# Reshaping a helical minibinder for a STAS domain

The starting design is a 66-residue minibinder that lays two helices against a STAS domain-containing protein from Planctomycetaceae.

Target sequence: MIDLAEGWSLTVDEGPEWLFFRLSQVSDEHELEPELAKVVWRHAEQRGRKRLVFELDHHTLLSSYLIGQLVLLHKRAEIEGGVFRLCDFAEYAHQALARMGMASRFPNYRNREDAVMGHLPQTRV

Starting binder: NDDDEEAMLQRKFQRVFDEFDRKLDEADEYSRRNGASEDEADEMEDRLLDEFRRKADRALEEMANQ

Predicted structure:
């Protein structure tokens, strides 16, 4: 559990070469906007990792502010020779990214293992 | 028709995102060239994030008004 900003929860799990983050908004009482990219990247640097997977809780709104944070993280990973990928995004959130032309930059990997392997999901009925 | 409208929307957002992405590269290059402190680099990124947010929100408002 990483302290981010009041009303937000960020969890981290560590793999051999990857870090896995999940963001949840647990309260909108204060309307604080977390410094997500700064916190995530600082954590990655502290652990010597450049390969990151990010999840958004299915009940947390994907705002233009958060999208900007995701773009910044993706760019930072590119600059450092690493990888930034999304997994397990709710359909509404990923469809919003797709409608904004961001689907190729942010494929919605099914889970952390697929995101690590770079395997885009096949939709199961 | 809905397909033309969606394509136009995607192009508007793509331009906003591509501009943000390009400006992030330029800010990184500027920081390396000029030896910007961590605080100075953070300030530049914050300004670019704010600009992106405003442009993205404006594009969404224009869509809602059409």
């Amino acid at each position: 559990m990483i302290d981010l900003a009041e009303g937000w929860s960020l969890t981290v799990d560590e793999g051999p070469e990857w870090l896995f983050f999940r963001l949840s908004q647990v309260s909108d009482e204060h309307e604080l906007e977390p410094e997500l990219a700064k916190v995530v990247w600082r954590h990655a640097e502290q652990r010597g990792r450049k390969r990151l997977v990010f999840e958004l809780d299915h009940h947390t709104l994907l705002s233009s502010y958060l999208i900007g944070q995701l773009v910044l993280l993706h760019k930072r990973a590119e600059i450092e020779g690493g990888v930034f990928r999304l997994c397990d995004f709710a359909e509404y959130a990923h469809q919003a990214l797709a409608r904004m032309g961001m689907a190729s930059r942010f494929p919605n990997y099914r889970n952390r293992e697929d995101a690590v392997m770079g395997h885009l999901p096949q939709t199961r009925v | 028709n809905d397909d033309d409208e969606e394509a136009m929307l995607q192009r508007k957002f793509q331009r906003v995102f591509d501009e943000f992405d390009r400006k992030l590269d330029e800010a990184d290059e500027y920081s390396r060239r000029n030896g910007a402190s961590e605080d100075e680099a953070d300030e530049m990124e914050d300004r670019l994030l704010d600009e992106f947010r405003r442009k993205a929100d404006r594009a969404l408002e224009e869509m809602a008004n059409q």

The binder's Phe20, Leu24, Leu49 and Phe52 cover a target helix around Gly68, Val71 and Leu72, while its Phe13 and Phe17 reach target Met100 and Met102. Nearby, binder aspartates meet target Lys75 and Arg105.

All structures and binding outcomes here are computer predictions, not measurements. Each variant alters the binder and is compared with the working design, the best one so far.

## 1. Arg53 in helix 2

Is p.Arg53Phe predicted to bind more strongly or more weakly than the starting design? More weakly. Arg53 rests on target Tyr65 and forms a salt bridge with target Glu33. Phenylalanine touches Tyr65 and Ser64 but has no charge to offer, and binder Glu45 also loses contact with target Leu72. Either loss may contribute.

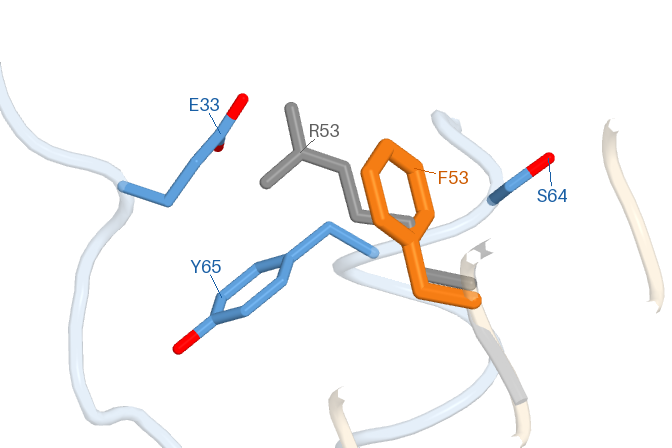
p.Arg53Phe beside target Glu33, Ser64 and Tyr65, with the old side chain gray, the new one orange and target residues blue. The close-ups each come from a single predicted structure, whose polar contacts are dashed; the text counts only contacts that most of the models share.

## 2. Leu9, Phe13, Asp21 and Arg53

Would you expect p.Leu9Phe/p.Phe13Leu/p.Asp21Asn/p.Arg53Met to destabilise the complex? Yes, the prediction is severe destabilisation, with no reliable pose. Neutral side chains at 21 and 53 cannot keep the salt bridges to target Lys75, Arg105 and Glu33. That is a plausible cause, though the other changes may matter too.

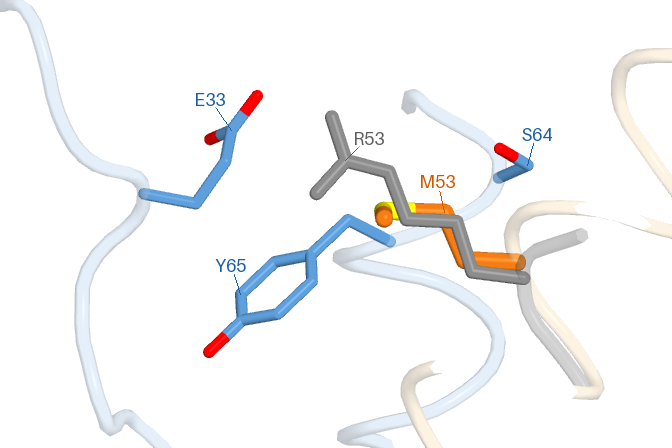
p.Arg53Met with target Glu33, Ser64 and Tyr65.

## 3. Gln10, Phe17, Leu24 and Asp57

Does p.Gln10His/p.Phe17Asp/p.Leu24Phe/p.Asp57Leu make the binder stick better? No, predicted binding gets worse. The binder adopts a different pose, with Asp17 pairing with target Lys75 and Arg105 where Phe17 lay against Met102. Position 24 moves from target Leu72 and Lys75 to Ile79, and Leu57 cannot hydrogen-bond to target Ser64. The new salt bridges apparently do not repay the losses.

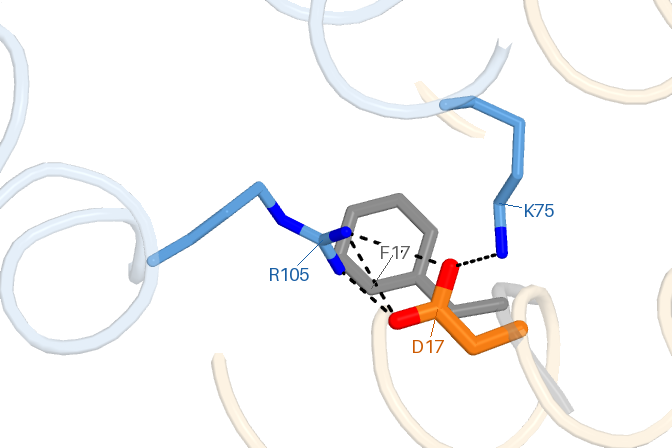
p.Phe17Asp with target Lys75 and Arg105, the old binder overlaid on the new pose.

## 4. Phe17, Asp42, Asp57 and Leu60

Is p.Phe17Tyr/p.Asp42Asn/p.Asp57Asn/p.Leu60Val deleterious to binding? Yes, it is predicted to be. Tyr17 adds target Val71 and Arg105 to its Met102 contact, Asn42 settles against target Lys38, and Asn57 keeps the hydrogen bond to target Ser64. Val60 gives up only a faint touch on target Met100. These contacts do not explain the decline.

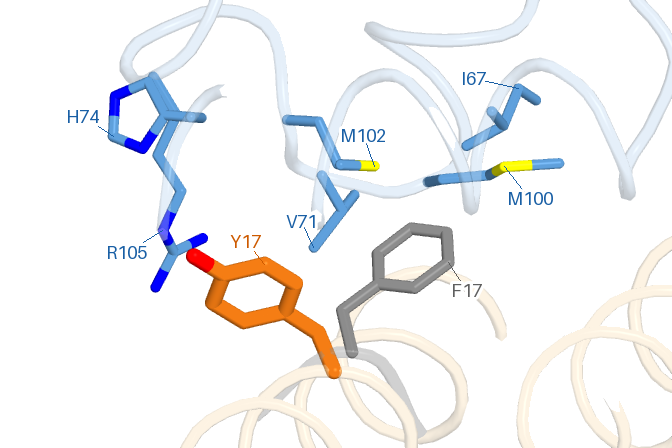
p.Phe17Tyr among target residues including Val71, Met102 and Arg105.

## 5. Arg15 in helix 1

Does p.Arg15Ala compromise binding? No, predicted binding is intact. Neither side chain makes lasting contact with the target. Binder Met63 picks up target Arg99, with no evident benefit, and the working design stays as it is.

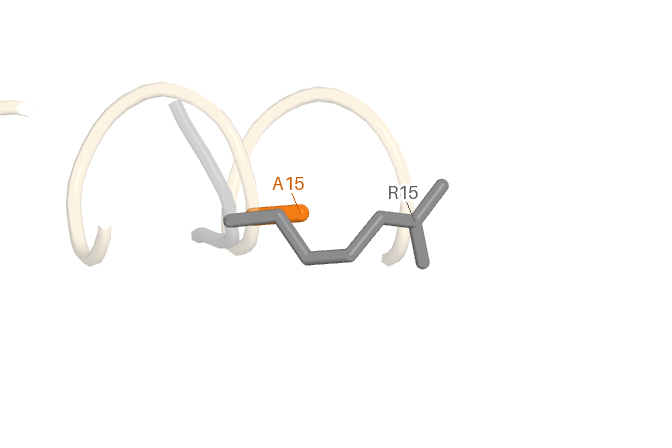
p.Arg15Ala, with no target residue near enough to be drawn.

## 6. Leu9 in helix 1

What affinity change is expected for p.Leu9Met? None to speak of. Leucine only grazes target Arg99 and methionine makes no sustained contact, so little seems to be at stake here. Leu9 stays.

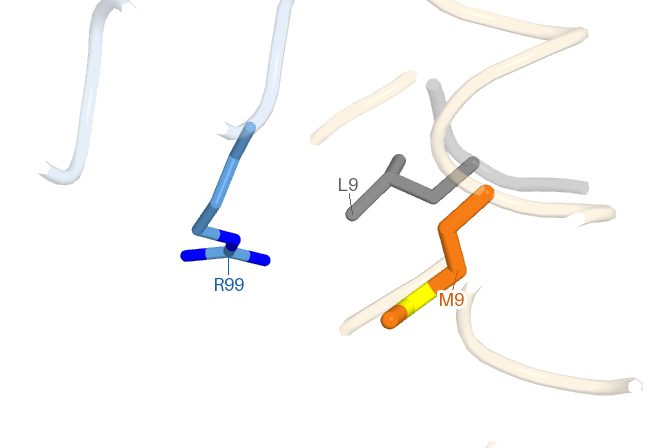
p.Leu9Met near target Arg99.

## 7. Phe52 in helix 2

Is p.Phe52Tyr a stronger or weaker binder in the model? Weaker. Phe52 sits against target Ile67 and Gly68. Tyrosine keeps Gly68 and hydrogen-bonds to the backbone of target Ser64, but loses Ile67. The nonpolar contact seems to be worth more here than the new bond.

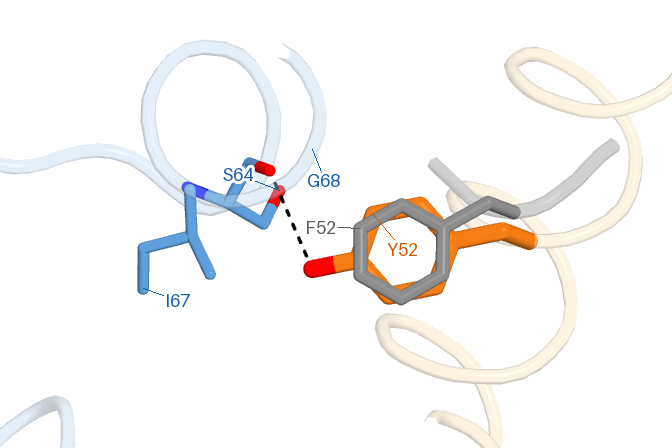
p.Phe52Tyr with target Ser64, Ile67 and Gly68.

## 8. Phe20 in helix 1

Would you expect p.Phe20Asp to destabilise the complex? Yes, the predicted damage is large, and the binder can no longer be placed with confidence. Phe20 covers target Gly68 and Val71. Glycine has no side chain, leaving room for a ring to lie close to the helix. Aspartate probably fails to fill that space and brings a charge onto a nonpolar surface.

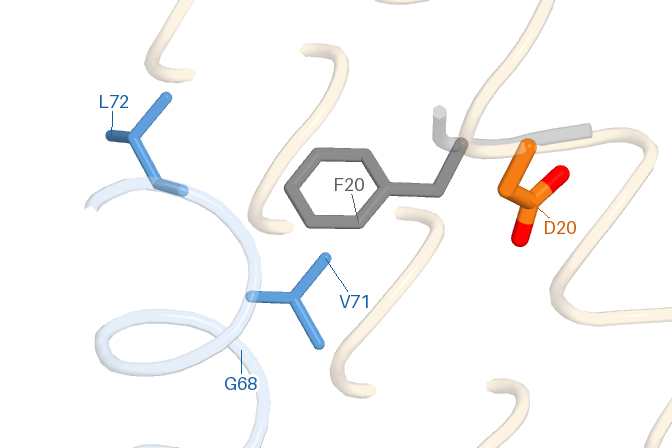
p.Phe20Asp with target Gly68, Val71 and Leu72.

## 9. Phe13, Asp18, Asp25 and Asp42

Does p.Phe13Trp/p.Asp18Glu/p.Asp25Glu/p.Asp42Leu improve the binder's grip? No, predicted binding is much worse, and no dependable pose emerges. Tryptophan might crowd target Met100, where Phe13 sits, and the longer Glu25 might misalign the salt bridge to target Lys75. Neither idea can be separated from the other changes.

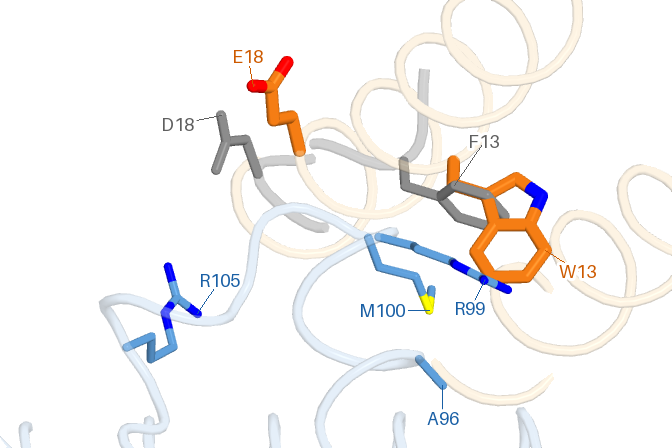
p.Phe13Trp and p.Asp18Glu with target Ala96, Arg99, Met100 and Arg105.

## 10. Asp21, Leu24, Glu45 and Phe52

Is p.Asp21Glu/p.Leu24Ile/p.Glu45Ile/p.Phe52Ser deleterious? Yes, severely so in the prediction, which leaves the pose uncertain. Serine removes the ring that covers target Ile67 and Gly68, and Ile45 cannot form a salt bridge with target Arg76. Even the conservative changes at 21 and 24 could disturb the fit around target Lys75.

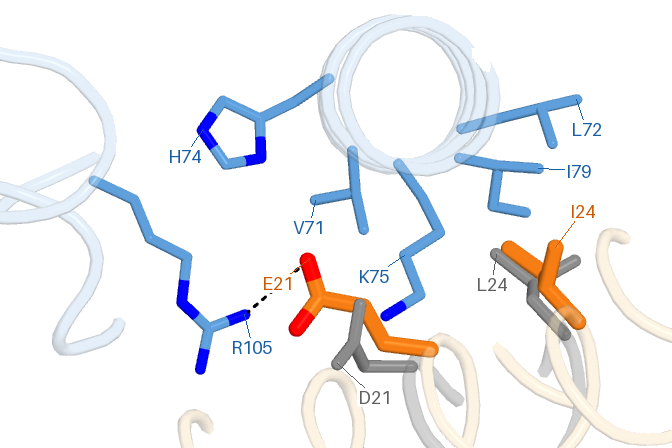
p.Asp21Glu and p.Leu24Ile among target residues including Leu72, Lys75 and Arg105.

## 11. Gln14, Phe17, Leu49 and Asp57

Does p.Gln14Trp/p.Phe17Trp/p.Leu49Phe/p.Asp57Glu compromise binding? Yes, predicted binding is badly compromised. The pose shifts: Trp17 leaves target Met102 for Val71, Arg105 and Phe106, and position 49 slides off target Gly68 toward Arg76 and Ile79. Binder Phe20 loses target Val71, and Glu57 no longer bonds to target Ser64. The added bulk may be pushing the helices out of place.

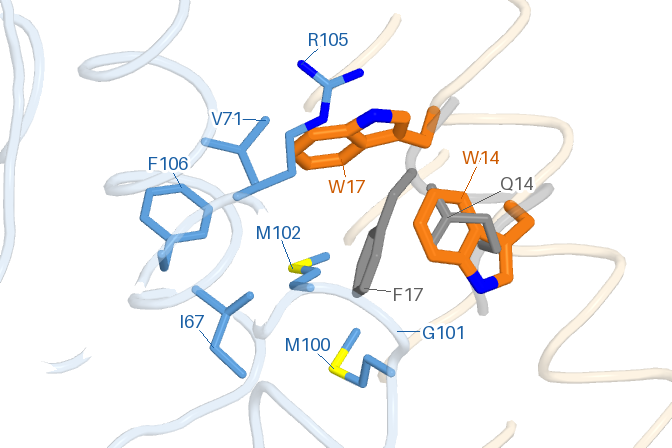
p.Phe17Trp and p.Gln14Trp among target residues including Val71, Met102, Arg105 and Phe106.

## 12. Glu38 in helix 2

What affinity change is expected for p.Glu38Lys? Hardly any. Glu38 just brushes target Arg42, and lysine has no stable contact. Reversing a charge this peripheral appears harmless, but the change is not kept.

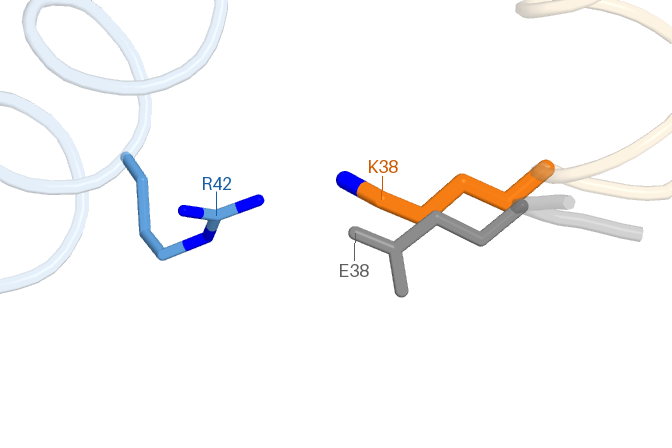
p.Glu38Lys near target Arg42.

## 13. Phe20 again

Is p.Phe20Tyr predicted to be a stronger or weaker binder? Stronger. The ring still covers target Gly68 and Val71, and its hydroxyl adds a hydrogen bond to the Gly68 backbone. The same substitution at 52 costs a nonpolar contact, whereas here the bond comes on top of the existing packing, which likely explains the gain. Tyr20 joins the working design.

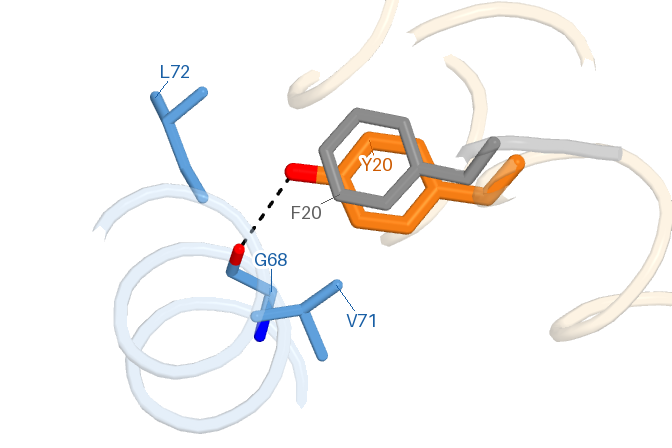
p.Phe20Tyr with target Gly68, Val71 and Leu72.

## 14. Asp21, Leu24, Arg53 and Asp57

Would you expect p.Asp21Trp/p.Leu24Tyr/p.Arg53Tyr/p.Asp57Arg to destabilise the complex? Yes, it is predicted to be far less stable, with no trustworthy pose. Trp21 removes the acidic partner of target Lys75 and Arg105, and Tyr24 adds bulk beside it. The residues facing target Ser64 and Tyr65 change too, so the cause cannot be pinned down.

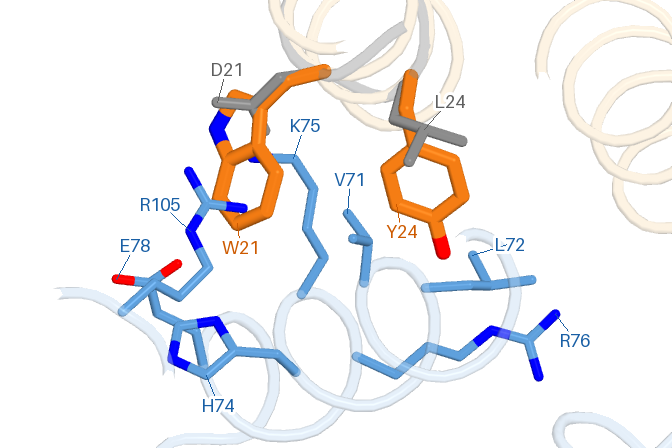
p.Asp21Trp and p.Leu24Tyr near target Leu72, Lys75 and Arg105, the variant overlaid on the earlier pose.

## 15. Phe13, Asp28, Glu45 and Leu60

Does p.Phe13Met/p.Asp28Gln/p.Glu45Tyr/p.Leu60Met make the binder stick better? Yes, predicted binding improves. Met13 keeps the contact with target Met100, which binder Phe52 now reaches too. Position 28 moves from target Ile79 to Lys75, while Met60 remains marginal.

Tyr45 gives up the salt bridge to target Arg76 and lies against that residue and Leu72. Arginine's long chain and flat tip can suit an aromatic neighbour, but no single change can take the credit. All four enter the working design.

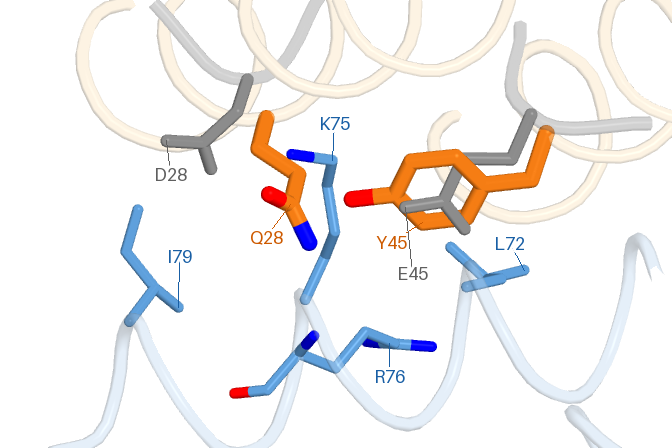
p.Glu45Tyr and p.Asp28Gln with target Leu72, Lys75, Arg76 and Ile79.

## 16. Leu49 in helix 2

Is p.Leu49Phe deleterious? Yes, strongly, according to the prediction. Phenylalanine touches the same target residues that leucine now does: Tyr65, Gly68 and Gln69. Elsewhere, binder Phe17 trades target Arg105 for Ile67 and Met100, and binder Asp21 and Asp42 lose packing on target Lys75 and Lys38, respectively.

The ring may be too large to fit without disturbing the wider interface. Binder Arg53 regains its salt bridge to target Glu33, absent from the working design, but that is no rescue.

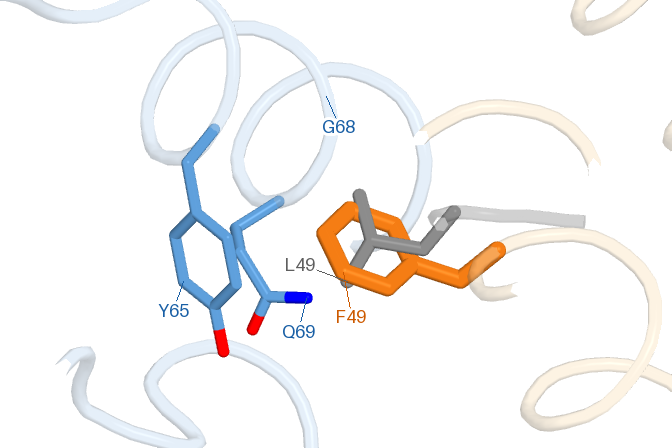
p.Leu49Phe with target Tyr65, Gly68 and Gln69.

## 17. Asp25 in helix 1

Does p.Asp25Tyr compromise binding? Yes, the predicted loss is large. Tyrosine lies against target Lys75 and Ile79 but cannot keep the salt bridge, and binder Asp21 loses its packing on Lys75 too. A new hydrogen bond from binder Gln10 to the backbone of target Ala98 does not compensate. Lys75 seems to need a compact acidic partner here.

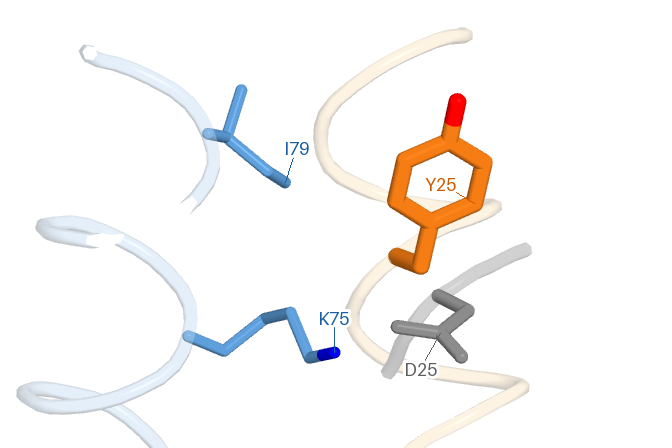
p.Asp25Tyr with target Lys75 and Ile79.

## 18. Arg32, Leu49, Phe52 and Ala56

What affinity change is expected for p.Arg32Ala/p.Leu49Phe/p.Phe52Tyr/p.Ala56Phe? A large decrease. Ala32 loses target Ile79, and Tyr52 exchanges target Ile67 and Met100 for a hydrogen bond to the Ser64 backbone. Phe56 presses against target Ser64 and Met100, while binder Asp57 loses its bond to Ser64. Phe49 and Tyr52 each weaken predicted binding alone, making them likely contributors.

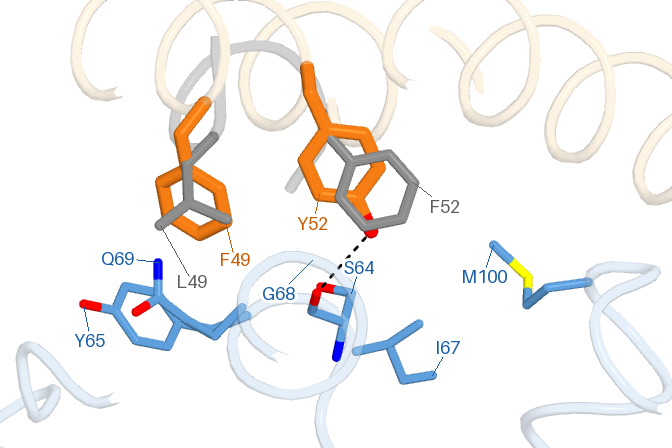
p.Leu49Phe and p.Phe52Tyr among target residues including Ser64, Ile67, Gly68 and Met100.

## What this target wants

The best design is variant 15, carrying p.Phe13Met/p.Phe20Tyr/p.Asp28Gln/p.Glu45Tyr/p.Leu60Met. Its interface is confidently modelled, and its predicted binding is far better than the starting design's.

Final binder: NDDDEEAMLQRKMQRVFDEYDRKLDEAQEYSRRNGASEDEADEMYDRLLDEFRRKADRAMEEMANQ

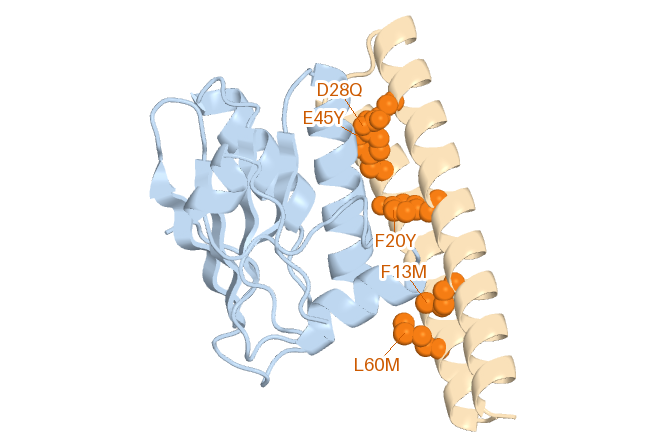
The final complex, with the target pale blue, the binder pale orange and side chains that differ from the start as orange spheres.

The predictions favor close, mostly nonpolar packing around target Gly68: tyrosine at binder position 20 to cover the helix and bond to its backbone, phenylalanine at 52 to reach target Ile67, and leucine at 49. They also favor aspartate at 25, opposite target Lys75.

Binder Phe17, Asp21, Leu24 and Asp57 complete the interface, though they change only in combinations, so the case for each is less certain. The same caution applies to Met13 against target Met100 and Tyr45 against target Leu72 and Arg76. Binder positions 9, 15 and 38 tolerate the substitutions tried.

The predictions argue against aspartate at 20, tyrosine at 52, and an aromatic ring in place of Asp25, Leu49 or Arg53. On this surface, they favor a new contact that leaves the existing packing in place.